User: A tyrosine sits on a loop beside two serines at this site on an anti-sigma factor antagonist from Cytophagales. The binder is a 69-residue, three-helix miniprotein.

Target: MVEISTKEEADYCLIEVNGEVDASSSIELDDAIKAALEKKLNLLIDLQKLDYISSAGLGVFISYLEEFKENERKMILFGLQPKVREVFEILGLQHIIKMVDTKSEGIDAV

Starting binder: MSEEEELDKEFERKMERIFDTLEEEVKKRENEKSLELIKRLRKAFEKRKSNDPEKRKKFVELMGRDEEQ

A model of the two together, with the target as the first chain:
Amino acid sequence: MVEISTKEEADYCLIEVNGEVDASSSIELDDAIKAALEKKLNLLIDLQKLDYISSAGLGVFISYLEEFKENERKMILFGLQPKVREVFEILGLQHIIKMVDTKSEGIDAV
Amino acid sequence: MSEEEELDKEFERKMERIFDTLEEEVKKRENEKSLELIKRLRKAFEKRKSNDPEKRKKFVELMGRDEEQ
């Protein structure tokens, strides 16, 4: 079960992900990221409450990297819990996805 | 086969399955650049010499759900 909320700020869109992103719920994550991209906003994604993510969910993040770059907007993830961060690092995702520790670091990187 | 060899085999199989799934997900969007990124991640993974059996074990345990229906 996942709860995804979106909040639009002046300089960025904030997506908060709470719970678990599996293959079916990755669609909700996809929809939220797509909406931010369509508004041409920089995007911060709060993963502090993300407990699990499937490979399908990881694929969603990867699939948007080039689109944000082409639109000259940033997609920045923050707050990964140690267990989930380890998955990202084993796959090498830290080398292609902008990941920071805190929301304030994410805002500074926008 | 030792327990360590079984863990390494399972880890490698899960990694291959994960990379396959990542490719499937980005192919849905017909984004060639994203597909190329995943192929580069796979190649970089194949070159890395894994060194920490405990991290492999935790990864296999956490990502076990990824293959279950």

How do they meet?

Reply: The binder's first helix lies along target S55 to S63 and against L91, its second reaches target I62, E66 and I96, and its third covers target V87, I90 and that tyrosine, Y52. All structures and binding effects here are computed, not measured. Each trial mutates the working design, the best binder so far.

User: What do N31->S, in a loop, and D66->L, in helix 3, do?

Reply: The pair ranks far lower, with no reliable pose. Binder N31 only grazes the target, but D66 hydrogen-bonds to the side chain and backbone of target S55. Leucine's side chain cannot, which may be the larger cost.

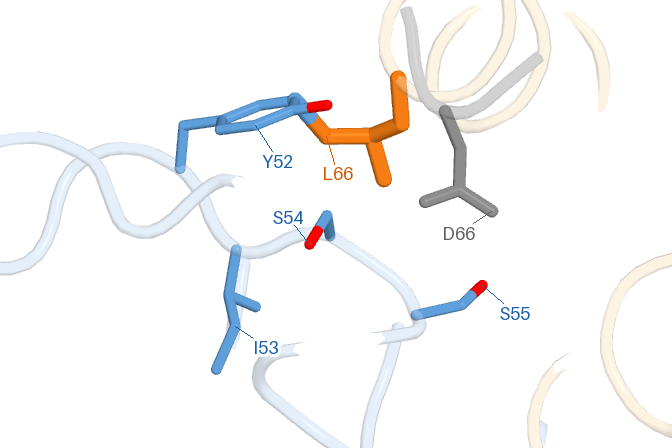
D66->L beside target Y52 and S55, with the old side chain gray, the new one orange and target residues blue. Each close-up shows one of several predicted models, with close polar atoms joined by dashes; some don't hold up in repeat predictions, and the text doesn't count them.

User: And S34->Y in helix 2, with R65->W in helix 3?

Reply: They come out far behind in the prediction, and the binder has no dependable placement. Tryptophan cannot keep R65's salt bridge to target E20, and tyrosine may crowd target I62 and S63.

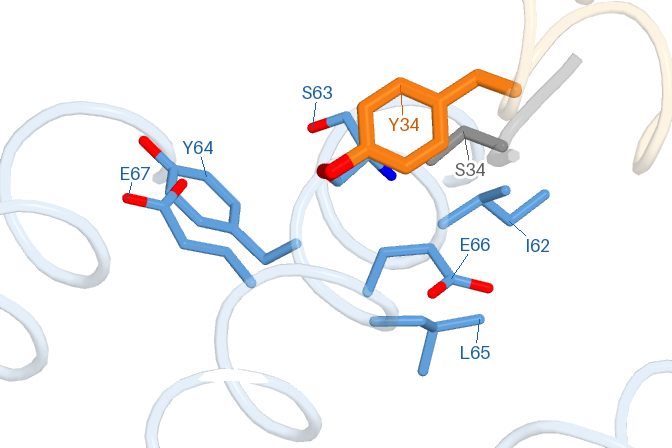
S34->Y near target I62, S63 and E66.

User: What about I18->N and R29->N in helix 1, with R48->T in a loop?

Reply: These are expected to reduce affinity sharply, and no credible complex forms. The original residues pack on target L91, pair with target D30 and hydrogen-bond to the backbone of target I90, respectively. Any of these could be the costly change.

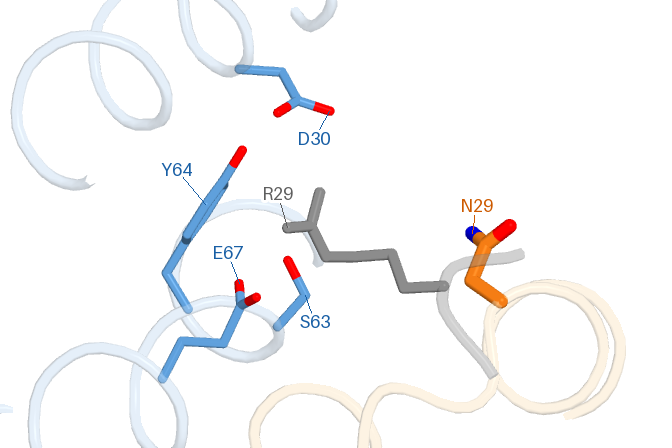
R29->N near target D30 and S63, with the variant overlaid on the earlier pose.

User: How do I18->T, L22->W and R65->E fare?

Reply: This variant ranks lower. Tryptophan, in helix 1, reaches further, adding target G59, L91 and L93. However, binder positions 18 and 19 lose target L91, and glutamate gives up the bridge to target E20. Those losses may outweigh the wider packing.

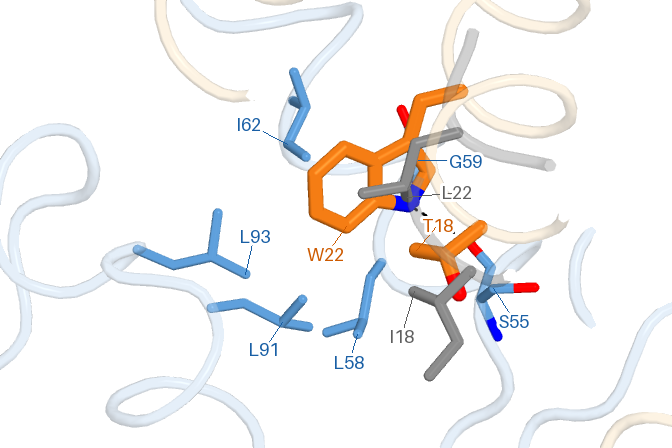
L22->W and I18->T among target S55, L58, I62 and L91.

User: And the neighbors T21->Y and L22->Y?

Reply: They fall far behind in the prediction, without a trustworthy pose. The original side chains lie against target S55, with L22 also on L58 and I62, so two rings may be too bulky here.

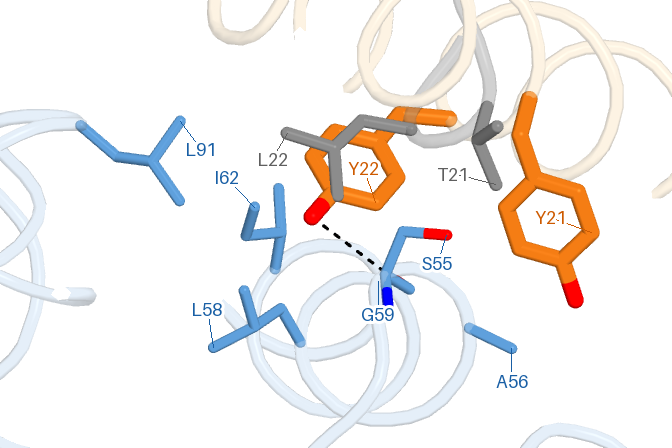
L22->Y and T21->Y near target S55, L58 and I62.

User: What about E25->Y in helix 1, with L62->E in helix 3?

Reply: The ranking is about level, so the working design stays. Tyrosine trades target A56 for G59, V60 and a hydrogen bond to D30. Glutamate leaves target Y52 for K83 and V87. The effects may cancel, or both may be small.

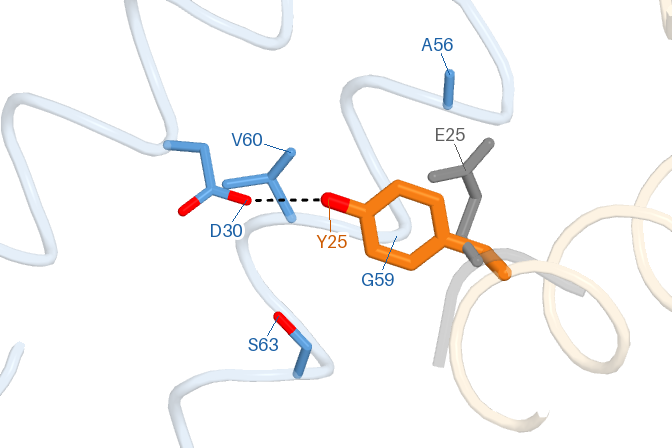
E25->Y near target D30, G59 and V60.

User: What happens with N31->K and R65->L?

Reply: Together they are expected to reduce affinity. Lysine gains a salt bridge to target E67, while leucine keeps the packing on target Y52 but loses the bridge to E20. Binder L22 and D66 also stop packing on target S55.

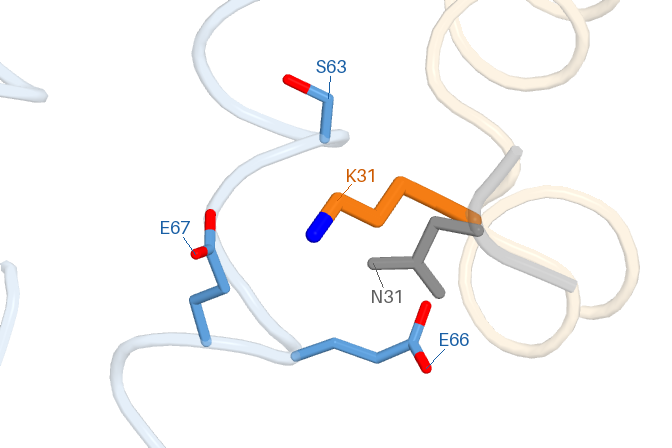
N31->K near target S63, E66 and E67.

User: And N31->K with L37->K, in helix 2?

Reply: This ranks higher and becomes the working design. K31 bridges to target E67 and rests on S63 and E66, a positive charge suiting this acidic patch. K37 packs on target I96, which leucine only brushed. Neither mutation is tested alone, but the contrast with the previous trial suggests R65 is worth keeping.

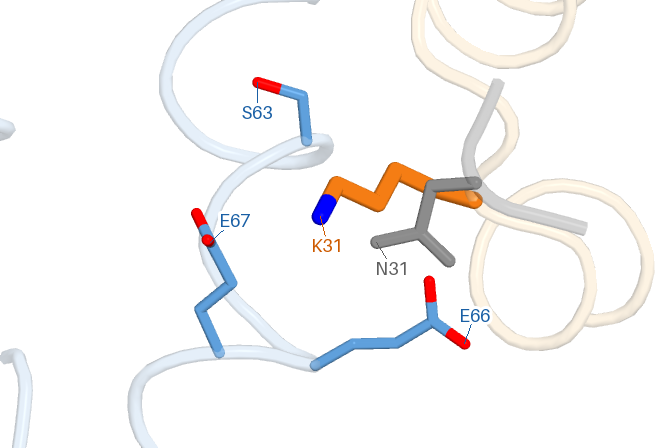
N31->K beside target S63, E66 and E67.

User: How about F11->I in helix 1, with R48->M?

Reply: The prediction puts them far behind, with no convincing pose. Both original residues hold target I90, F11 by packing and R48 by a hydrogen bond to its backbone. A smaller side chain and a lost donor plausibly loosen that hold.

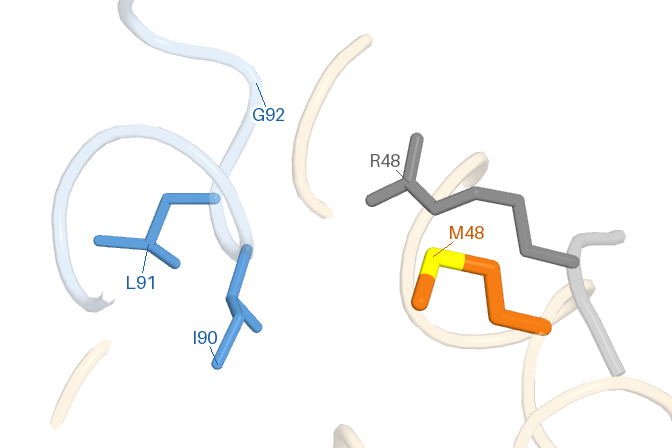
R48->M near target I90, L91 and G92.

User: What does R29->M do alone?

Reply: It ranks far lower. Methionine still packs on target S63 but loses the hydrogen bond to it and the salt bridge to target D30. Arginine's charged tip seems to be what matters.

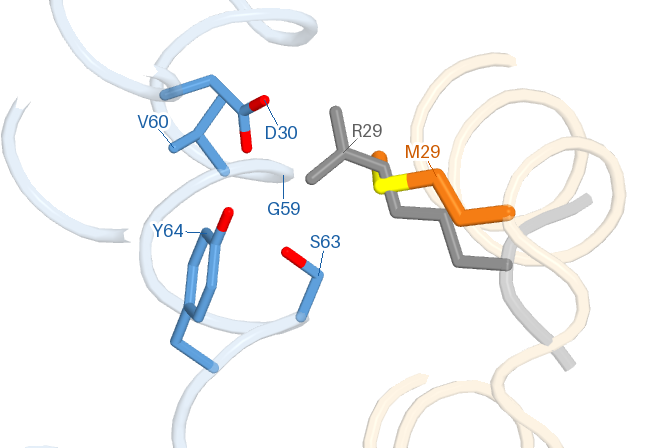
R29->M near target D30 and S63.

User: And F19->P, S34->A and N51->M?

Reply: A large drop in affinity is expected, and the pose is uncertain. Proline replaces a ring that packs on target L91 and may kink helix 1. Alanine lacks the serine hydroxyl, and S34 now hydrogen-bonds to the backbone of target I62. Loop residue N51 has little target contact to lose.

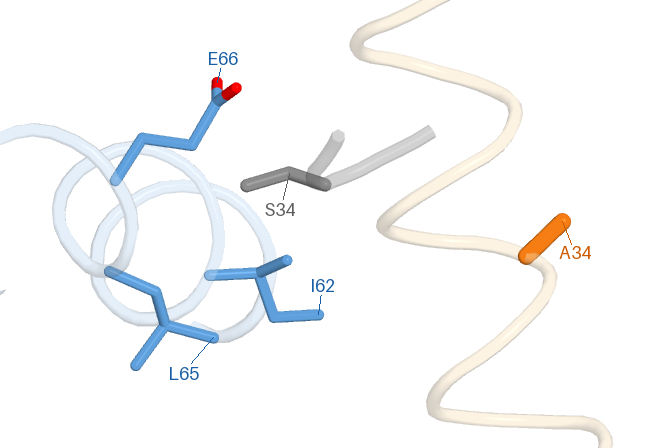
S34->A near target I62, L65 and E66, with the variant overlaid on the earlier pose.

User: What about R29->K?

Reply: It ranks about the same and is not carried forward. Lysine keeps both the bridge to target D30 and the hydrogen bond to S63. Set beside methionine, this suggests a need for a long, positive hydrogen-bond donor.

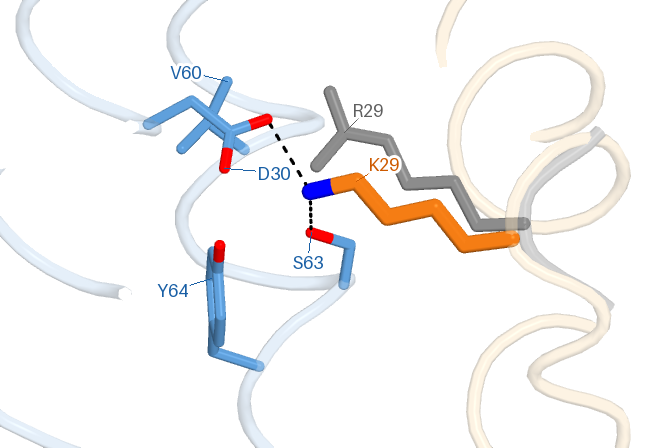
R29->K near target D30 and S63.

User: And S34->H?

Reply: Histidine comes out far behind in the prediction. It makes additional contacts with target S63 and E66, but binder R29 loses target S63 and binder K31 stops packing on target E66. The ring probably displaces useful neighbors.

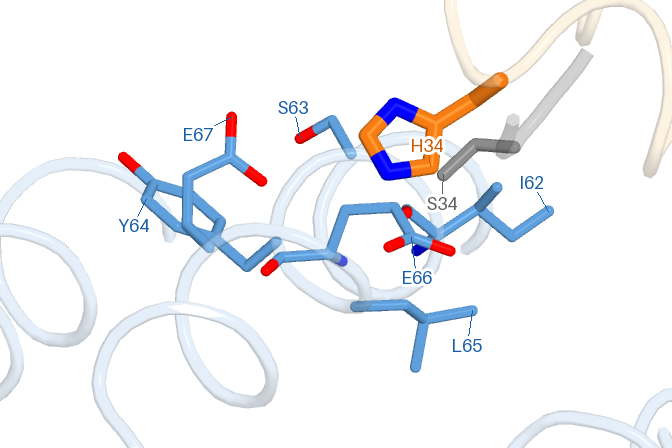
S34->H among target I62, S63 and E66.

User: How do L22->R, K33->Q and M63->L do, one in each helix?

Reply: They rank far lower, with no reliable complex. Arginine brings charge to hydrophobic target L58 and I62, a plausible cause. The other mutations alter residues touching target E66 and V87, so the blame cannot be assigned.

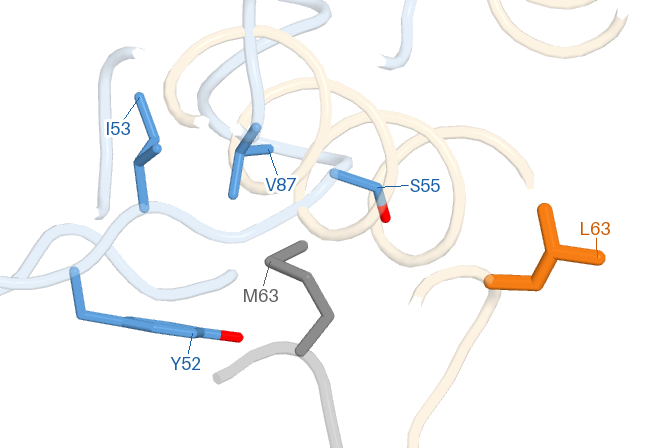
M63->L near target Y52 and V87, with the variant overlaid on the earlier pose.

User: What about T21->L, E25->D and K33->Q?

Reply: This set is expected to reduce affinity greatly. Leucine still packs on target S55, but D25 makes no lasting contact and Q33 lets go of target E66. Binder L22 also loses target I62, and R29 loses target S63, suggesting that helix 1 shifts.

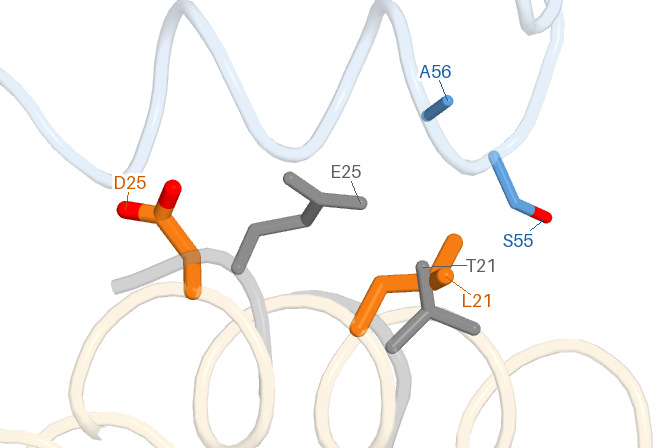
T21->L and E25->D near target S55 and A56, with the old binder overlaid on the new pose.

User: And E25->I?

Reply: Isoleucine comes out ahead in the prediction and joins the working design. Glutamate only skims target A56, whereas isoleucine packs on A56 and G59. These tiny residues leave a nonpolar surface that a branched hydrocarbon probably covers better. Binder S34 also gains a hydrogen bond to target E66.

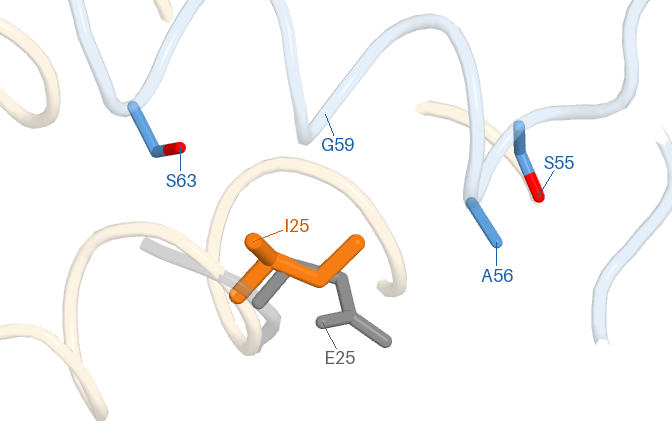
E25->I near target A56 and G59.

User: What do R56->K, K58->R and L62->F, all in helix 3, do?

Reply: They are expected to enhance affinity, and all three enter the working design. Phenylalanine keeps leucine's contact with target Y52 and adds K83, V84 and V87, apparently filling the space between them. R58 takes over the bridge to target E86 from binder K55, which now packs on target I90. Position 56 has no lasting target contact either way. The credit cannot be divided.

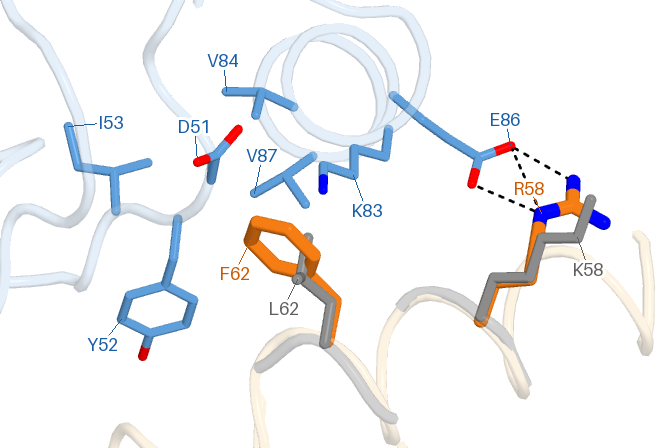
L62->F and K58->R among target Y52, K83, V84, E86 and V87.

User: How about K33->R?

Reply: The ranking hardly moves, and lysine stays. Arginine keeps the packing on target E66 and adds a backbone hydrogen bond, but its charge lies near target K69, which may offset any gain.

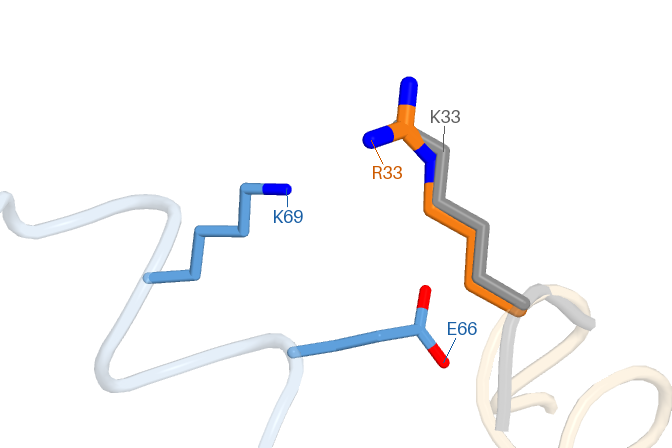
K33->R near target E66 and K69.

User: And E32->R, at the start of helix 2?

Reply: It comes out level in the prediction and is not kept. Both residues hydrogen-bond to target E66 through their own backbone, which may explain why reversing the charge matters little.

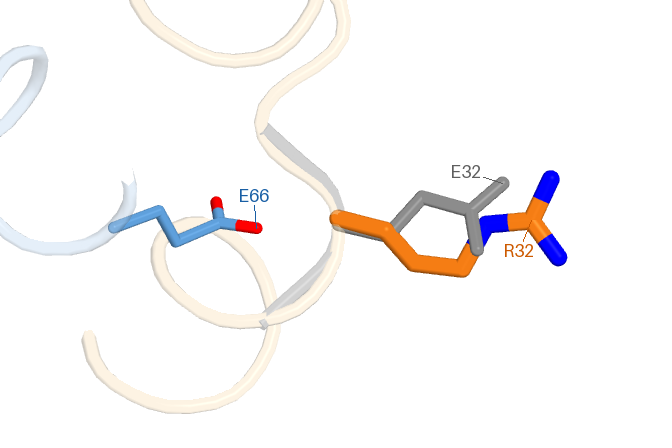
E32->R beside target E66.

User: Which design is best overall?

Reply: The one carrying E25->I, N31->K, L37->K, R56->K, K58->R and L62->F. It ranks far higher than the start, with a confidently predicted interface.

Final binder: MSEEEELDKEFERKMERIFDTLEEIVKKREKEKSLEKIKRLRKAFEKRKSNDPEKKKRFVEFMGRDEEQ

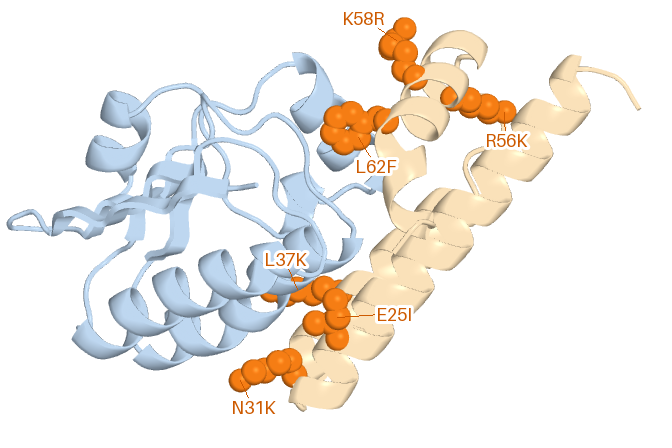
The final complex, with the target pale blue, the binder pale orange and side chains that differ from the start as orange spheres.

User: What does this target want from a binder?

Reply: The predictions favor a hydrophobic center ringed by polar partners. Binder F11, M15, I18, F19 and F59 cover target I90 and L91, while L22, I38 and L41 cover target L58, I62 and I96. Isoleucine at binder position 25 suits target A56 and G59, and an aromatic ring at 62 appears to suit the space beside target Y52.

At the rim, they favor arginine or lysine at binder position 29 for target D30, and a small serine at 34. With evidence only from combined mutations, they also favor K31, R58 and R65 opposite target E67, E86 and E20, K37 against target I96, R48 at the backbone of target I90, and D66 at target S55.

They disfavor losing the charge at binder position 29 or adding a ring at 34. Less certainly, they argue against bulk or charge at 22, proline within helix 1, and extra packing bought at the cost of existing salt bridges and hydrogen bonds.